Researcher: The target is an exosome protein from an unclassified Candidatus Bathyarchaeota archaeon, with this sequence: MNEMPLGKVVSIELSAIAHATENLEAVEKAMRNILPFEICESKQFTRRYLKGHHGNPITTLNLNIIKKDETKLILENLFQLMDQIDKEKLILEFENFLDDKENLYIRLDKQEAFGGKFTITSKDPVRLKIKTEMWHPTPQKVRVIFDRLGMSE

The starting design is an 83-residue minibinder: NKEKEKELFEKFVKRAASVMKAFEKRYAIGFKRLLKRAPGKDPEEAEKMLEKFRKLMAAQFAQLMADIAKEYEKLKKKLEKLQ

Backbone model:
Amino acid sequence: MNEMPLGKVVSIELSAIAHATENLEAVEKAMRNILPFEICESKQFTRRYLKGHHGNPITTLNLNIIKKDETKLILENLFQLMDQIDKEKLILEFENFLDDKENLYIRLDKQEAFGGKFTITSKDPVRLKIKTEMWHPTPQKVRVIFDRLGMSE
Amino acid sequence: NKEKEKELFEKFVKRAASVMKAFEKRYAIGFKRLLKRAPGKDPEEAEKMLEKFRKLMAAQFAQLMADIAKEYEKLKKKLEKLQ
């Protein structure tokens, strides 16, 4: 039993938009590259085929991870793969990446992710929405969870 | 158009090198994690884990090389248009 249980990651939602001009399989590969080898082949992305505001087709890709061991593995793997400069963006302005429910949002460049490199971006990302569970959540408690997963290493 | 050709070729080389380096890092991190898990497994189970990893990485490398080859063909077509 952990002597000081502070909380845990309970889910990760991966999502991205594939625009009409983009190769859908390439966007899915970008998302799949985020997953460690142990689980990447076993996961199926949900696709929703939509029409945009001007009738242009778009596809949304989504994957929800709810197993604790898998969420831990994904985040530890991601933080080991990210360059220090991108982790520093998360660290220095950590609270800016939280919503009002203390979910952490990591937004990664789709083109870089297709090549297996994970770079923080605000434009057209692969988005990770990471939910934590803890007693009386605060940004400081959330920070401790991600530091222990390797964000600050 | 010689400067444009140089820019296109250098951009391709940088991208290919970056993608290759990213694959090498993923391979190394995944393999290290595999080795940490092995002490708690019987030898037959450990062999199956290693084989699964090796097959997955080989398939990913093959796809990576195919993707680089496709980008090179696109580069060749752009260079032909500049001449």

Where does it sit?

Modeller: Its two helices lie against a site of helices and loops, including the target's hydrophobic F37 and L81 and charged K29 and E38. Every structure and binding outcome here comes from prediction rather than measurement.

Researcher: How should a design with V19K and I29K rank against the start?

Modeller: Far below it in predicted binding, so the start stays. In binder helix 1, V19 rests against target G115, and I29 against target Q80 and L81. The variant cannot be placed reliably; perhaps these snug spots suit long, charged lysines poorly.

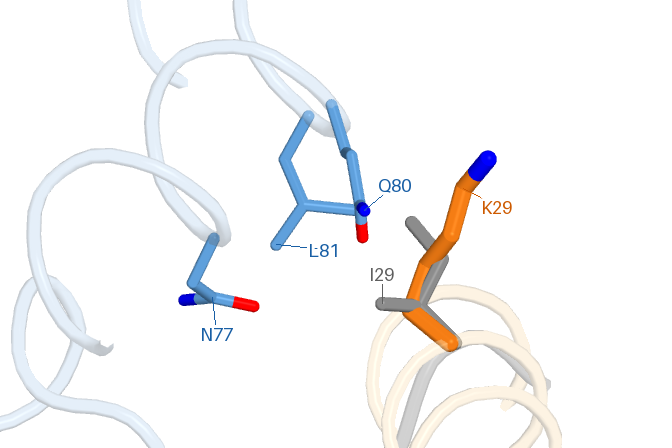
I29K near target N77, Q80 and L81, with the old side chain gray, the new one orange and target residues blue. Dashes in these pictures mark polar contacts in a single prediction; some don't hold up in repeat predictions, and the text doesn't count them.

Researcher: What would you expect from L64Q and K74R?

Modeller: Expect stronger binding, so both carry forward. In helix 2, L64 has no steady partner, whereas glutamine's amide hydrogen-bonds to the target backbone at F114 and G115. That plausibly explains the gain, although the changes are not separated. Neither side chain at binder position 74 makes a lasting contact here.

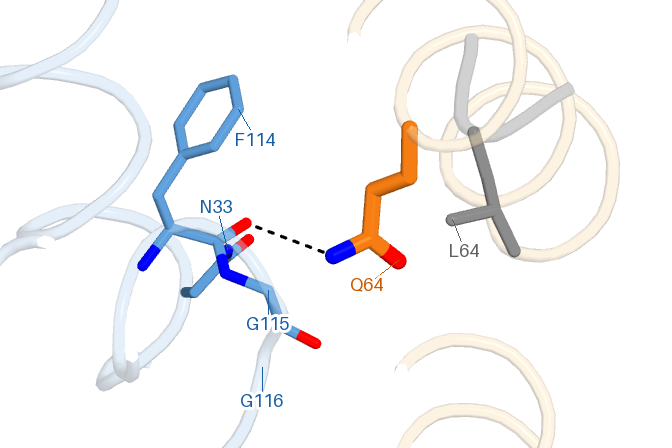
L64Q beside target N33, F114, G115 and G116.

Researcher: True or false: adding G30S and R37K weakens binding.

Modeller: False, predicted binding strengthens, and both helix 1 changes are kept. The direct contacts don't explain it: serine only grazes target F37 and E38, and lysine gives up arginine's salt bridge to E38. The benefit may be indirect, as binder F23 gains contact with target F37 and binder R26 hydrogen-bonds to target N33.

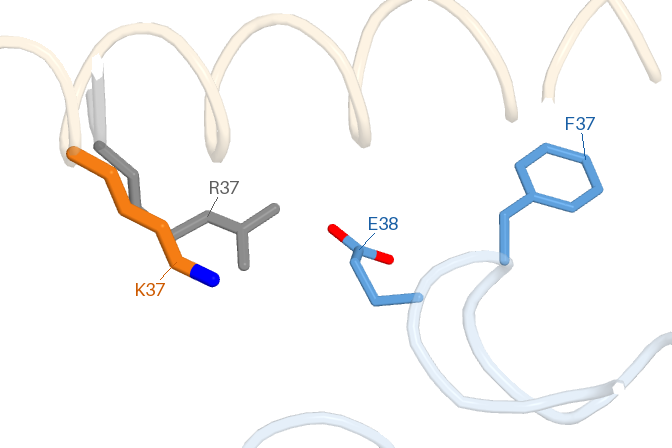
R37K with target F37 and E38.

Researcher: Where do Q60V and Q63D rank against the best design so far?

Modeller: Far below it in the predictions, so neither stays. In helix 2, aspartate turns a glancing contact with target K29 into a salt bridge, but valine loses glutamine's packing against target F37 and hydrogen bond to target E41. Valine may be too short, and both new residues generally favor helices less than glutamine.

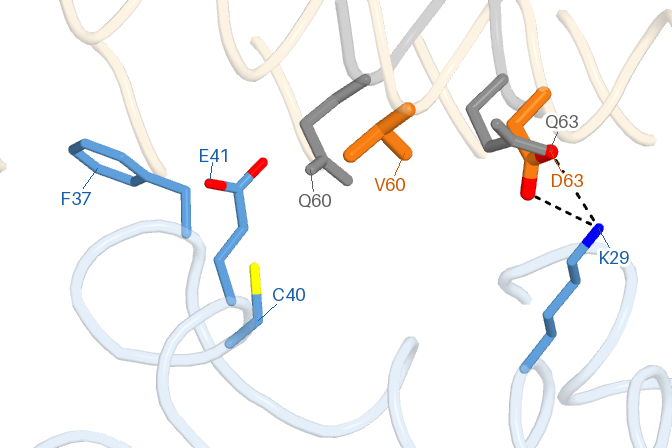
Q60V and Q63D with target K29, F37, C40 and E41.

Researcher: What should I expect from K25E and R33W?

Modeller: Expect much weaker binding; both are dropped. Binder K25 hydrogen-bonds to the backbone of target L81, which glutamate hardly reaches. Tryptophan lies against target P36, E38, L73 and N77, but forfeits arginine's salt bridge to E38 and hydrogen bond to N77. Extra packing apparently cannot replace these polar links.

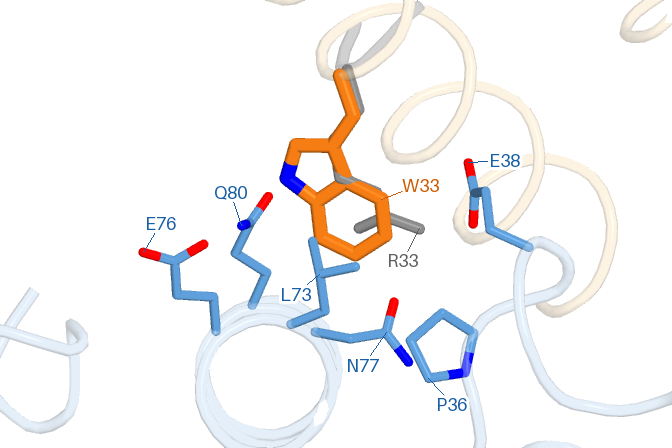
R33W among target P36, E38, L73 and N77.

Researcher: True or false: V19A with Q60L makes a weaker binder.

Modeller: False, it is predicted to bind more strongly and becomes the best design so far. Alanine keeps valine's contact with target G115. Leucine trades glutamine's contact with target F37 and hydrogen bond to target E41 for packing against target C40 and E41. Given valine's earlier lack of contact, reach may matter more than polarity at binder position 60.

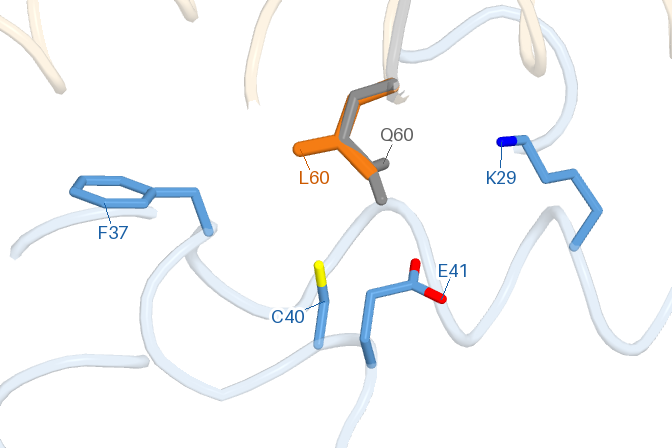
Q60L beside target K29, F37, C40 and E41.

Researcher: How does a design with A19D and R26G compare?

Modeller: Its predicted binding falls far below, and it is set aside. Alanine's contact with target G115 and arginine's hydrogen bond to the target's L35 backbone disappear. The binder sits differently, with aspartate just brushing target R32 and glycine target E25. A charge in a tight spot, or glycine loosening helix 1, could be responsible.

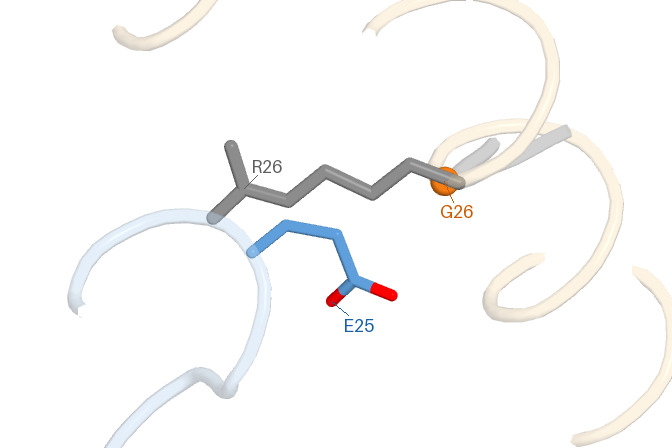
R26G near target E25, with the old binder laid onto the new pose.

Researcher: What would A22I and R74N do?

Modeller: Expect weaker binding, so neither is kept. Isoleucine extends alanine's contact with target G116 to K117, but binder K25 loses its polar links to target L81 and D83, perhaps because the added bulk nudges helix 1. The shorter asparagine also loses the contact that binder R74 now makes with target N23.

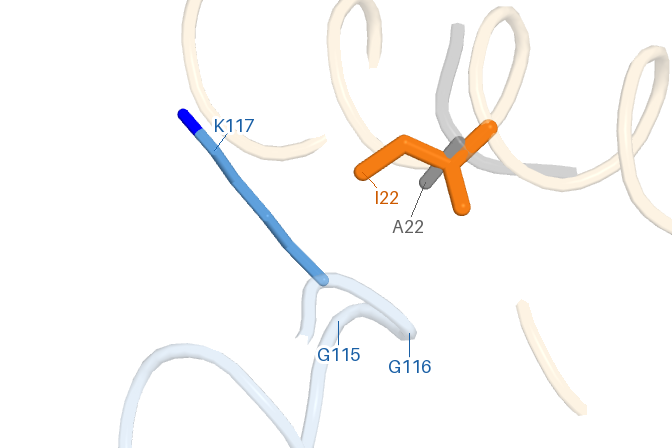
A22I against target G115, G116 and K117.

Researcher: True or false: Q64K and R74L weaken binding.

Modeller: True, by a large predicted margin, and both are discarded. Binder Q64 currently hydrogen-bonds to target N33 and the F114 backbone, while binder R74 touches target N23. Neither replacement finds a steady partner. Unlike glutamine, lysine's side chain cannot accept hydrogen bonds, which may matter here.

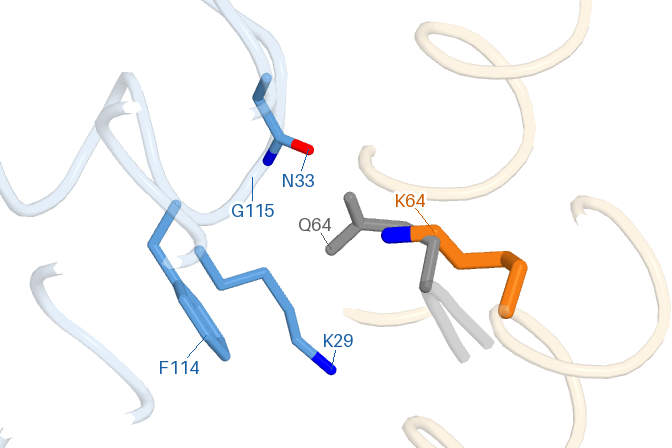
Q64K with target K29, N33, F114 and G115.

Researcher: Where would you rank F9L with I29V?

Modeller: Below the best design so far in modelled binding, so it goes no further. Binder position 9 has no steady target contact either way. Valine still meets target Q80 and L81, yet binder A19 and L60 lose their packing. The smaller side chains might alter how the helices settle, but the local contacts give no clear cause.

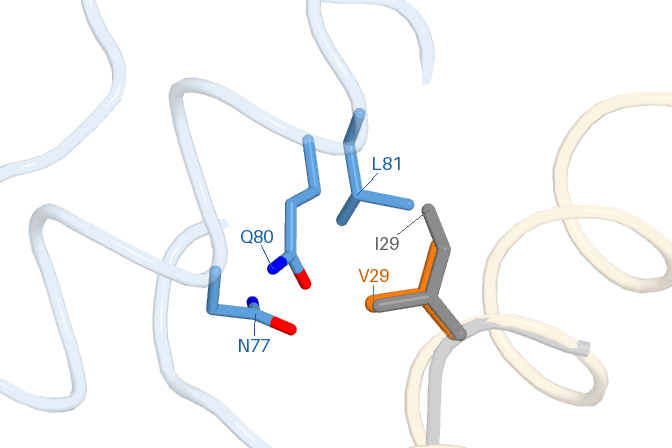
I29V beside target N77, Q80 and L81.

Researcher: What do you expect from A22Y and R26Y?

Modeller: Expect roughly unchanged binding, so the best design so far stands. Binder Y22 reaches beyond target G116 to N33, L81 and F118, hydrogen-bonding to the N33 backbone. Binder Y26 keeps arginine's backbone bond to target L35, adds one to F37 and gains packing. Losses elsewhere, including binder L60 against target E41, may offset these gains.

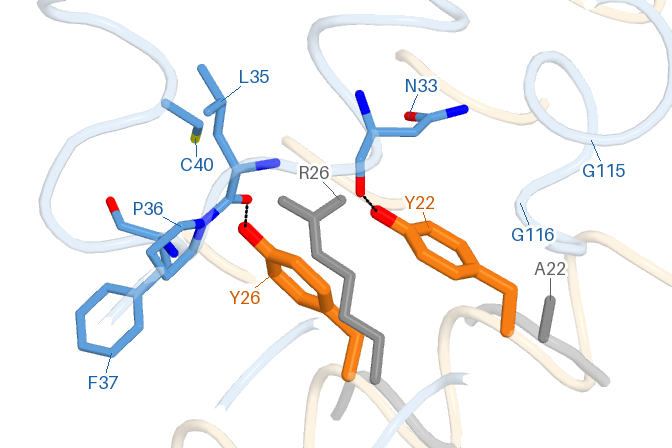
R26Y and A22Y among target N33, L35, P36, F37 and G116.

Researcher: Is it true that F53L and D67E weaken binding?

Modeller: True, predicted binding is much weaker, and neither carries forward. Leucine preserves phenylalanine's contact with target F37. Glutamate, however, loses aspartate's salt bridge to target K29 and its packing against target K29 and F114. The charge is the same, suggesting that side-chain length matters at this point on helix 2.

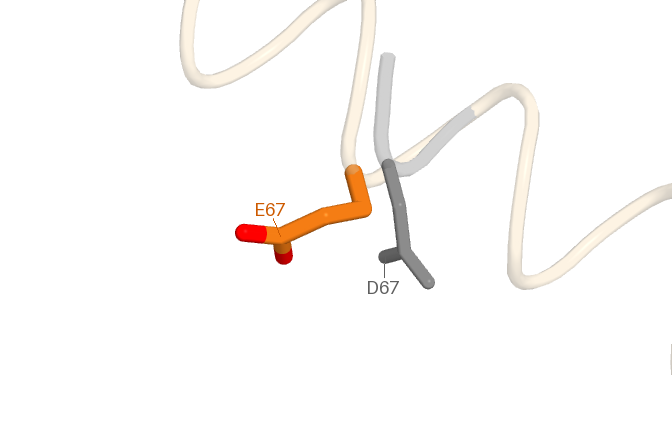
D67E, with the old binder laid onto the new pose and no target residue close enough to draw.

Researcher: How should R26P with L56F be ranked?

Modeller: Far lower in predicted binding; both are left out. Binder R26 bonds to the target's L35 backbone and binder L56 touches target F37, but the variant has no dependable pose to compare. Proline probably disrupts helix 1, and phenylalanine might crowd the interface.

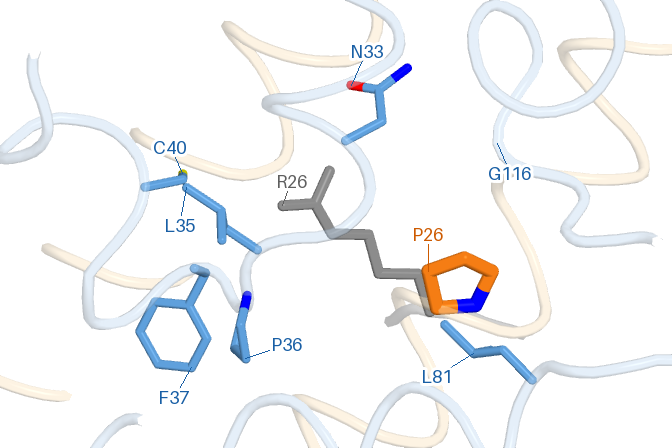
R26P with target N33, L35, P36 and F37.

Researcher: What would you expect with L56V and Q64L?

Modeller: Expect weaker binding, so these are dropped too. Valine keeps the contact with target F37 and adds C40 and E41, while binder L60 loses those two. Leucine at binder position 64 cannot make glutamine's hydrogen bonds to target N33 and F114, a likely cost.

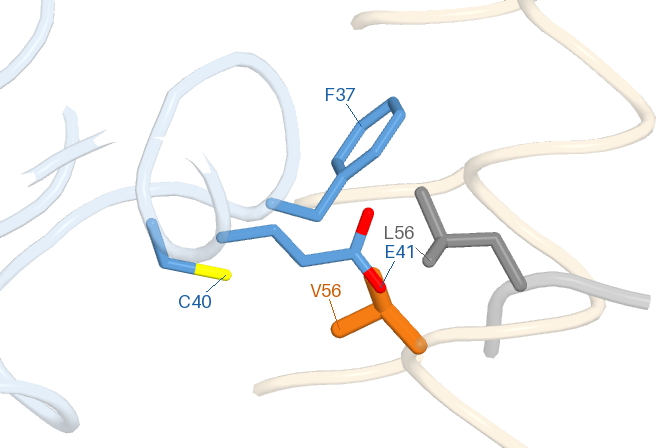
L56V against target F37, C40 and E41.

Researcher: True or false: L56M and E71L give a weaker binder.

Modeller: True, far weaker as modelled, and neither stays. Methionine retains target F37 and adds C40, but leucine loses glutamate's hydrogen bond to target N23 and contact with target F114. The binder shifts, suggesting that its E71 helps hold helix 2 in place.

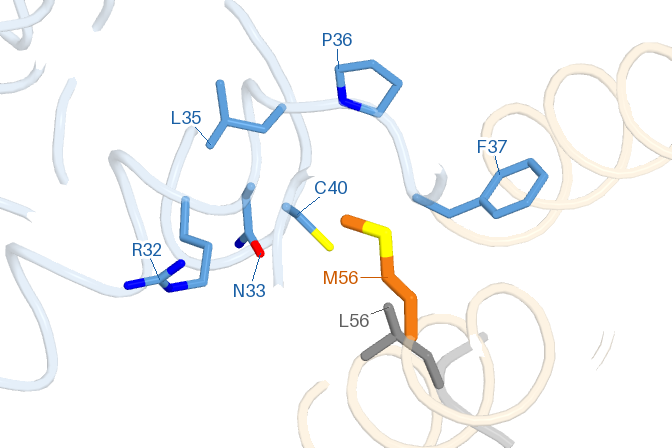
L56M near target L35, P36, F37 and C40, with the old binder laid onto the new pose.

Researcher: Where does I29V rank when paired with Q64L?

Modeller: Far below the best design so far in the predictions, so it is not adopted. Valine still touches target Q80 and L81, while leucine again loses the bonds to target N33 and F114. Each change appeared earlier in a design with a smaller decline, so their costs may add up.

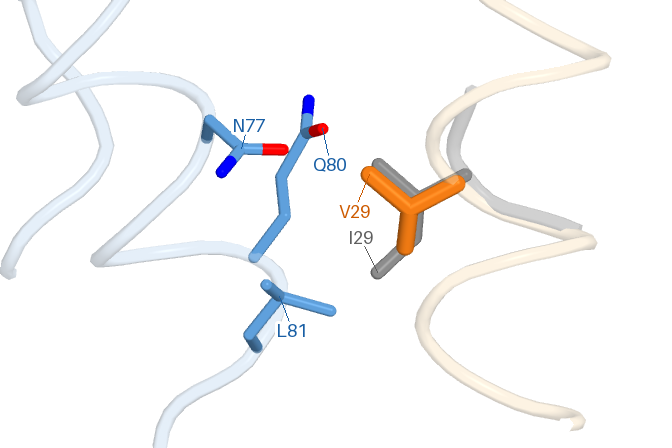
I29V with target N77, Q80 and L81.

Researcher: What should I expect from F53I and Q64Y?

Modeller: Expect much weaker binding; neither is retained. Binder F53 rests against target F37, and binder Q64 links target N33 and F114. The variant's placement is too uncertain to read new contacts, though tyrosine may be too bulky for glutamine's spot.

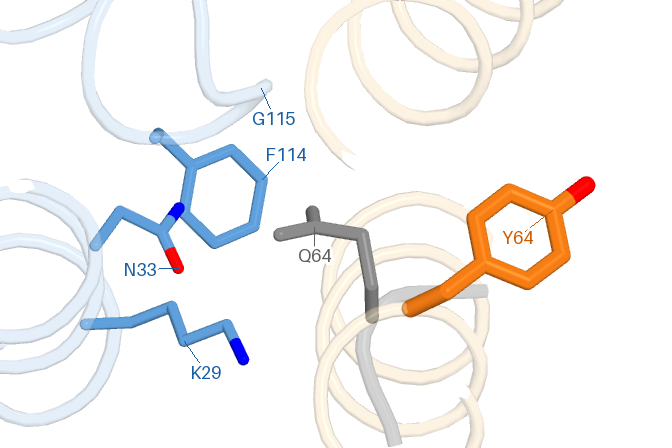
Q64Y near target K29, N33, F114 and G115, with the variant laid onto the earlier design's pose.

Researcher: Which design is best overall?

Modeller: The one carrying V19A, G30S, R37K, Q60L, L64Q and K74R, predicted to bind far better than the start: NKEKEKELFEKFVKRAASAMKAFEKRYAISFKRLLKKAPGKDPEEAEKMLEKFRKLMAALFAQQMADIAKEYERLKKKLEKLQ

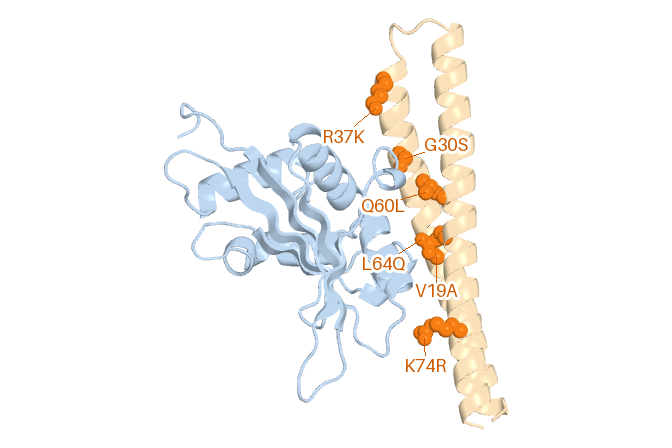
The final complex, with the target pale blue, the binder pale orange and side chains that differ from the start as orange spheres.

Researcher: What does this target want from a binder?

Modeller: The changes come in pairs, so single-position preferences are inferences. On binder helix 1, the predictions favor small A19 and A22 against target G115 and G116, and I29 against target Q80 and L81. Positively charged K25 and R33 on the binder pair with target D83 and E38. Binder position 26 suits a hydrogen-bond donor that reaches the target's L35 backbone: arginine, or tyrosine alongside Y22.

On helix 2, they favor hydrophobic F53, L56 and M57 around target F37, and L60 against target C40 and E41. Precisely sized polar side chains follow: binder Q64 for target N33 and F114, binder D67 for target K29, and binder E71 for target N23.

The predictions disfavor charge at binder positions 19 and 29, glycine or proline at 26, and trading the polar links at 33, 64 or 71 for hydrophobic bulk.